# Reading the interface between a minibinder and an acetyltransferase

The target is a putative acetyltransferase from Sinomicrobium, possibly one domain of the full protein.

Target sequence: MKDTYVVVSAEEEDFDEIVEVWEASVRATHHFLKEEDIGFFRPLIRSTYLKMLDVRVIKGQDDSILAFTGISGSSIEMLFIHPDTRGTGLGKKLLNYAIAEAGAFRVDVNEANFQARGFYEYMGFKVTGRSELDSTGKPYPILHMELNSMKHTYTTHS

Its site combines helices rich in aromatic and aliphatic side chains, strands bearing charged and polar groups, and neighboring loops. A 64-residue minibinder meets it with strands, a helix and a C-terminal loop.

Starting binder: EIDEDDPGKYTRVVAIPYRDKKTGEIRFLLIFESKDGSVTVKDVSAEELKEYYKKFDIRFALLI

All structures and binding effects here are computed, so treat them as plausible estimates rather than measurements. Each trial alters the template, the best design so far. Changes are always in the binder, and the residues they contact belong to the target.

## The C-terminal loop and its neighbors

Trial 1 makes R59M. The binder's R59 forms a salt bridge with target D108, hydrogen-bonds to S75 and lies against the like-charged R106. Predicted affinity falls, and the variant cannot be placed reliably. Methionine removes the repulsion, but the polar bonds it gives up are probably worth more.

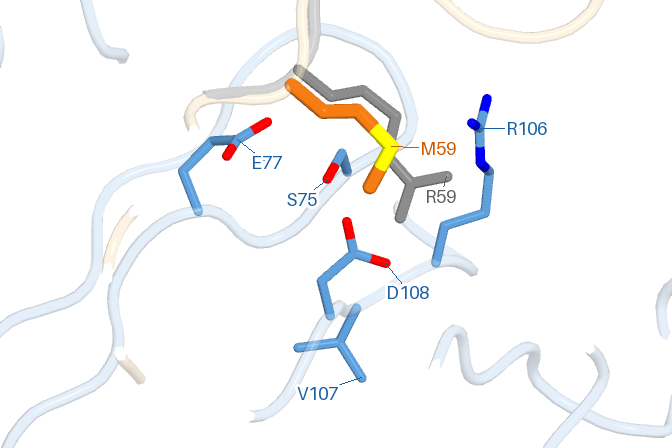
R59M near target S75, R106 and D108, with the old side chain gray, the new one orange and target residues blue. Each close-up shows one of several predicted models, with close polar atoms joined by dashes; the description keeps to bonds found in a majority of the models.

Trial 2 tests F60Y. This loop phenylalanine nestles among target Y49, M52, L53 and E77, and its backbone bonds to E77. The change is expected to hurt. The binding geometry becomes uncertain; perhaps an added hydroxyl is awkward in these largely nonpolar surroundings.

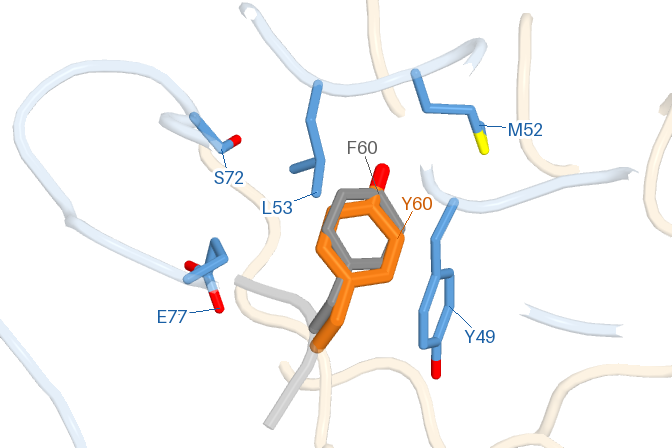
F60Y beside target Y49, M52, L53 and E77.

Trial 3 makes Y53W in the binder's helix. The tyrosine rests on target M52 and hydrogen-bonds to its backbone and to S72. The variant underperforms in silico, with no dependable placement. Tryptophan is bulkier and lacks the hydroxyl, so it likely cannot reproduce those bonds.

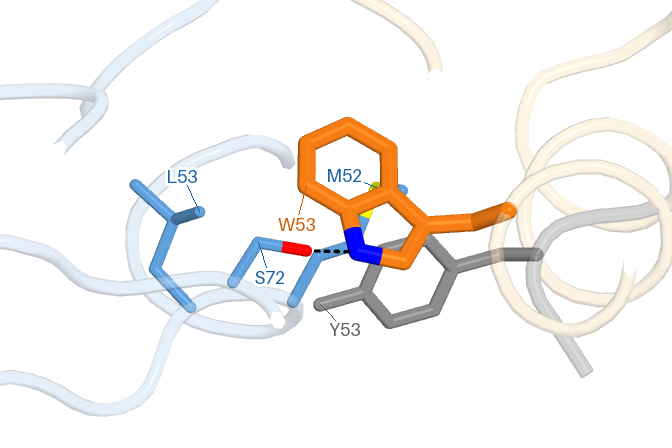
Y53W with target M52, L53 and S72.

Trial 4 pairs I58Y with R59K. The isoleucine only grazes target S72 and E77, while the arginine engages S75, R106 and D108. The result is a predicted loss, and the complex is poorly defined. Lysine keeps the charge without arginine's reach and spread of hydrogen-bond donors, though the larger residue at 58 could equally be responsible.

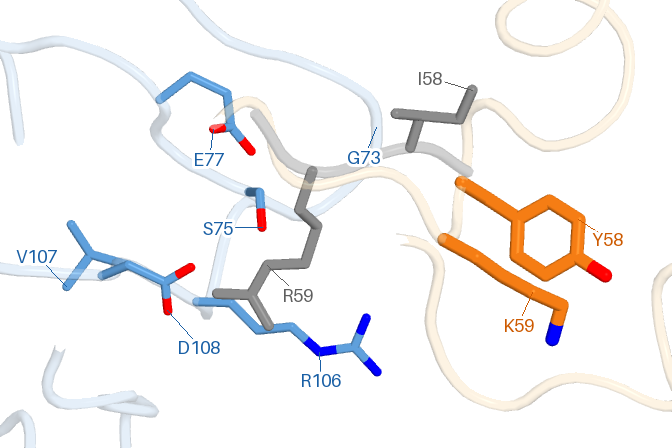
R59K and I58Y, laid onto the earlier design's pose, near target S75, E77, R106 and D108.

Trial 5 combines Y18W and I64R. The binder's Y18, on its first strand, brushes target F40. The terminal I64 leans on E77 and makes backbone hydrogen bonds to H30 and N113. Predicted affinity falls steeply, and no trustworthy arrangement emerges. Either larger side chain might crowd the interface.

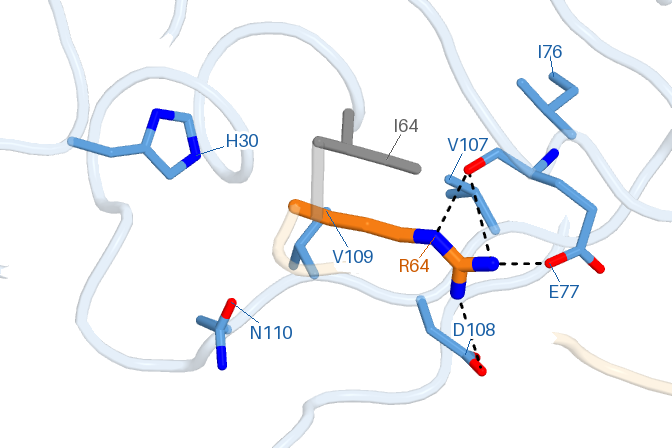
I64R among target H30, E77, D108 and N110.

Trial 6 introduces Y18M, F28Y and D57N. Binder Y18 skims target F40, F28 on the second strand lies against L44 and Y49, and the loop's D57 forms a salt bridge with R106. Together the changes are expected to hurt, and the binder's position is left in doubt. Neutralizing D57 is a plausible cost, but the effects cannot be separated.

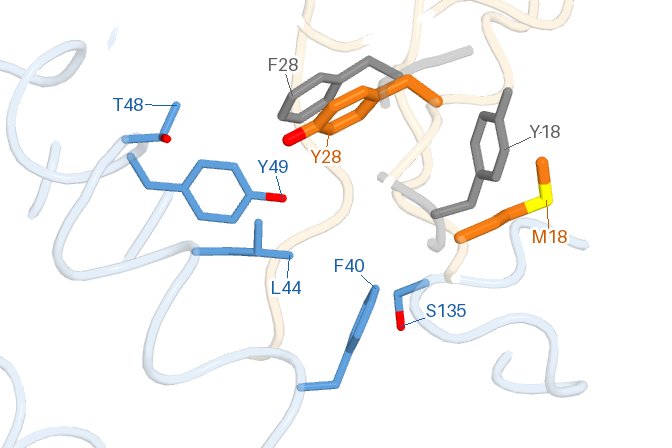
F28Y and Y18M near target F40, L44 and Y49.

## The end of the chain

Trial 7 makes A61N, L63F and I64Q. Binder A61 hardly reaches target E77, L63 sits against L33 and F41, and I64 touches E77 while its backbone bonds to H30 and N113. This variant outperforms in silico and becomes the template.

N61 makes backbone bonds to target E77 and S135 and contacts D108. F63 keeps the leucine's nonpolar partners and adds a backbone bond to H30. Q64 lies against M78, hydrogen-bonds to Y120 and the backbone of I76 and E77, and pairs backbone to backbone with N110. The tail appears better anchored, though this trial cannot apportion the credit.

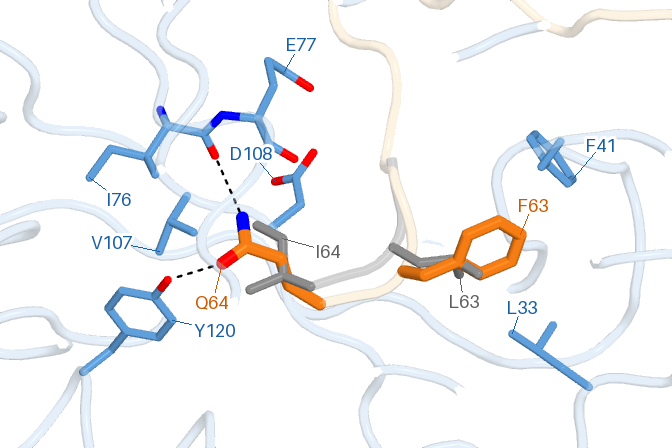
I64Q and L63F with target L33, F41, I76, E77 and Y120.

Trial 8 applies Q64I, restoring isoleucine in place of the glutamine that bonds to target I76, E77, N110 and Y120. Predicted affinity falls. Isoleucine makes only glancing contact with H30 and N110. This single change shows that glutamine contributes in this template, probably because its amide satisfies polar groups that a hydrocarbon cannot.

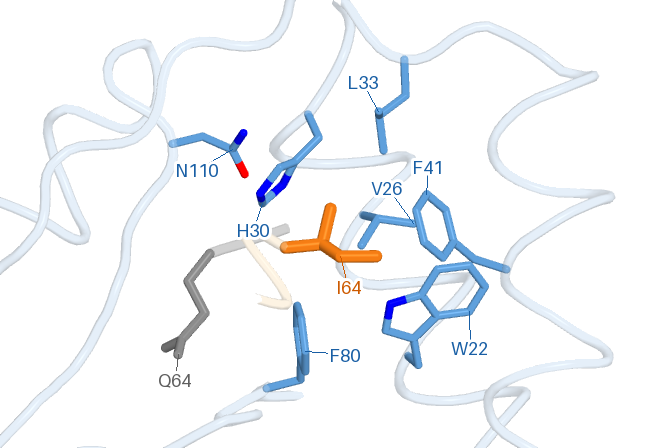
Q64I near target H30, F80 and N110.

## The strands and the loop beside them

Trial 9 makes F28H, replacing the strand phenylalanine that contacts target L44 and Y49. It brings a predicted gain and joins the template. Histidine stays against Y49 and now hydrogen-bonds to it, while binder I26 picks up L44. A compact polar ring seems to suit the target tyrosine, which offers both an aromatic surface and a hydroxyl.

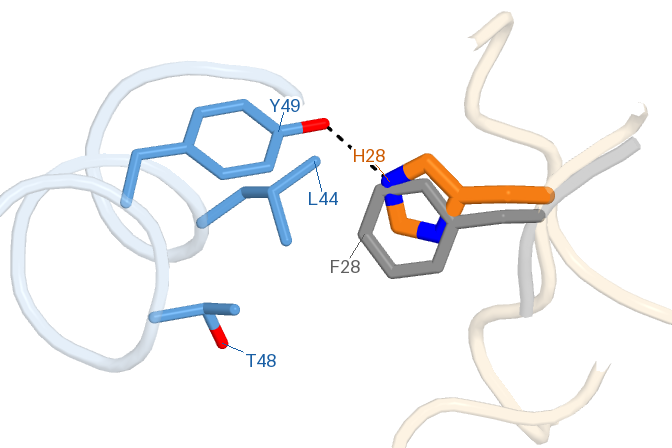
F28H beside target L44, T48 and Y49.

Trial 10 combines R12S, I16L and F60Y. In this template, binder R12 forms a salt bridge with target D108 and both touches and hydrogen-bonds to H144. I16 contacts S135 and T136, and F60 meets Y49 and E77. The predicted loss is large.

Serine holds no lasting contact, leucine retains only S135, and Y60 keeps the phenylalanine's partners while adding M52. Binder Y53 and R59 also lose hydrogen bonds. Shortening R12 is a likely cost, although F60Y was already unfavorable alone.

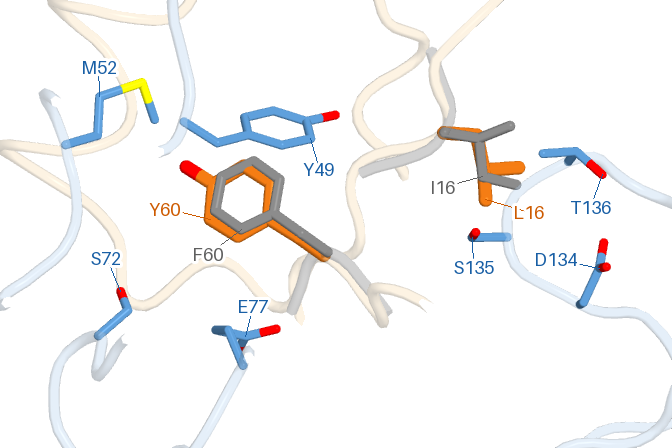
F60Y and I16L near target Y49, M52, E77, S135 and T136.

Trial 11 tests Q64Y at the terminal glutamine, which reaches target Y120 and the backbone of I76 and E77. The change is expected to hurt badly. Tyrosine merely skirts H30, F80 and the stretch from D108 to N110, and binder F63 loses its backbone bond to H30. A hydrogen-bonding group is apparently not enough; the site seems to need glutamine's slim, flexible shape too.

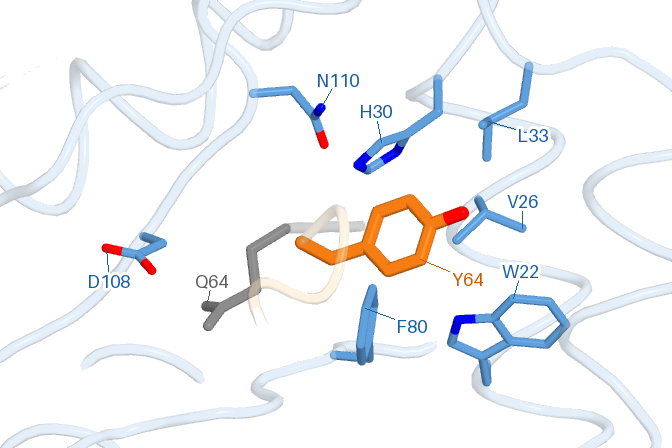
Q64Y among target H30, F80, D108 and N110.

Trial 12 makes Y53I, F60R and L62A. Binder Y53 bonds to target M52 and S72, F60 contacts Y49 and E77, and L62 fits against F41, Y49 and M78. Predicted affinity drops sharply, leaving no credible docking arrangement. Removing a hydroxyl, placing a charge beside nonpolar surface and trimming a leucine could each contribute.

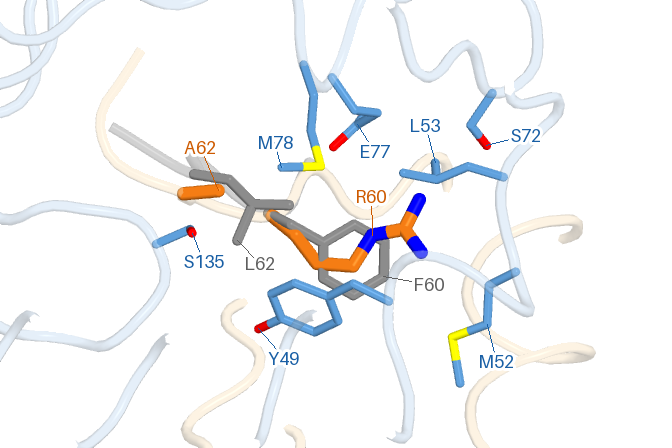
L62A and F60R near target Y49, M52, E77 and M78.

## The helix and the edges of the site

Trial 13 makes I58F, at the loop isoleucine that lightly touches target S72 and E77. The variant underperforms in silico by a wide margin. Phenylalanine's own contacts are just as faint, so they do not explain the result. Elsewhere, binder R12 loses its salt bridge to D108 and R59 its bond to S75, which may indicate an indirect shift.

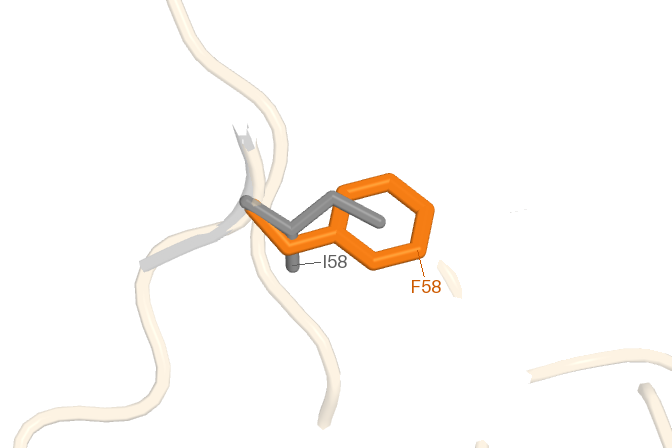
I58F, with no target residue close enough to be drawn.

Trial 14 combines I58F with A46L and K50Y. Binder I58 grazes target S72 and E77, and neither helix residue has a persistent target contact. Predicted affinity is about unchanged, so the template stays. Y50 settles against target T48 and M52, L46 brushes T48, and F58 remains peripheral. Since I58F alone is costly, one or both helix changes appear to compensate, perhaps by covering more of the target helix.

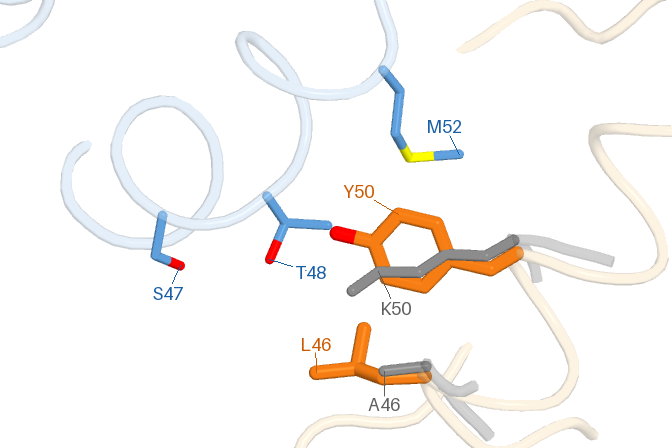
K50Y and A46L facing target S47, T48 and M52.

Trial 15 introduces R12Y, N61H and F63M. Binder R12 engages target D108 and H144, and the backbone of N61 bonds to S135. F63 sits among W22, L33, F41 and T136, with a backbone bond to H30. The outcome is a large predicted loss.

Y12 trades the salt bridge for a hydrogen bond to D108. H61 contacts L133 and I142 but gives up the S135 bond, and M63 keeps most of the ring's partners except T136. Weaker polar anchoring may be responsible, though no change is isolated.

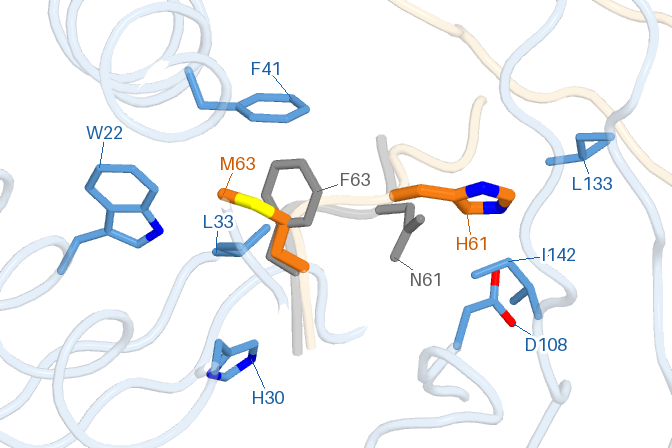
F63M and N61H with target W22, L33, F41, L133 and I142.

Trial 16 pairs V39K, on the binder's third strand, with A46L in its helix. Neither original residue keeps a regular contact with the target. The pair is expected to help, and both changes are carried forward. K39 stays off the target and L46 only brushes T48, while binder F63 gains contact with H30 and F60 loses some with E77. These small differences do not clearly explain the gain.

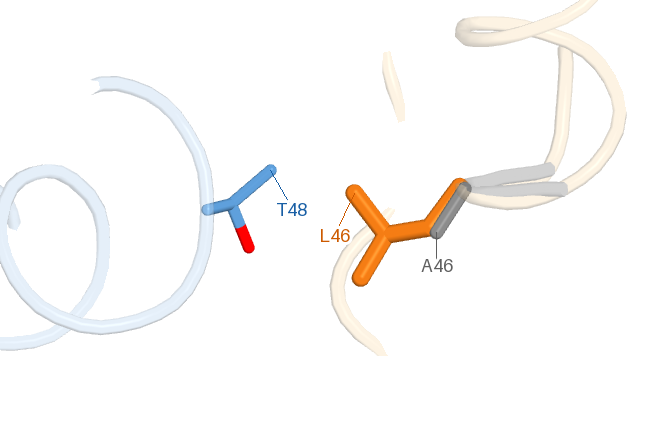
A46L beside target T48.

## What the target asks of a binder

The best design overall carries F28H, V39K, A46L, A61N, L63F and I64Q. It far outperforms the start in silico, with a confidently modelled interface.

Final binder: EIDEDDPGKYTRVVAIPYRDKKTGEIRHLLIFESKDGSKTVKDVSLEELKEYYKKFDIRFNLFQ

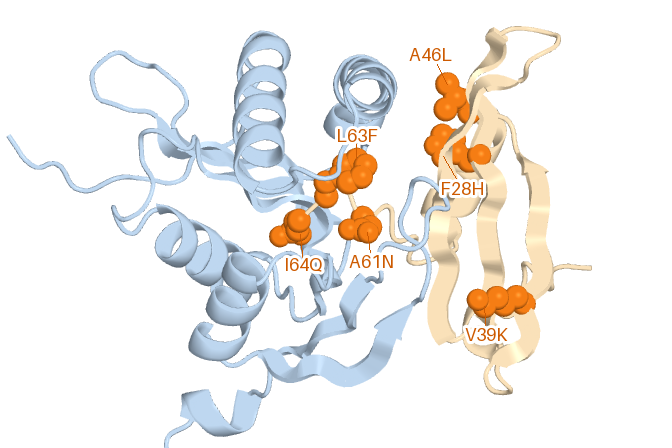
The final complex, with the target pale blue, the binder pale orange and side chains that differ from the start as orange spheres.

The predictions favor a C-terminal loop that combines nonpolar contact with well-placed hydrogen bonds. Binder F60, L62 and F63 cover target Y49, M78, F41, L33 and W22, while the backbone of N61 bonds to S135. Position 64 prefers glutamine, whose amide reaches target Y120 and the strand backbone.

Around that loop, the predictions favor histidine at binder position 28 for target Y49, and tyrosine at 53 for M52 and S72. Binder P17 and I26 supply nonpolar cover for target F40 and L44. Arginines at 12 and 59 pair with target D108, and aspartate at 57 with R106, though only 59 among these charged positions is tested alone.

Single changes argue against methionine at 59, tyrosine at 60, tryptophan at 53, phenylalanine at 58, and isoleucine or tyrosine at 64. Near the loop, the predictions favor preserving polar partners and shape over adding bulk.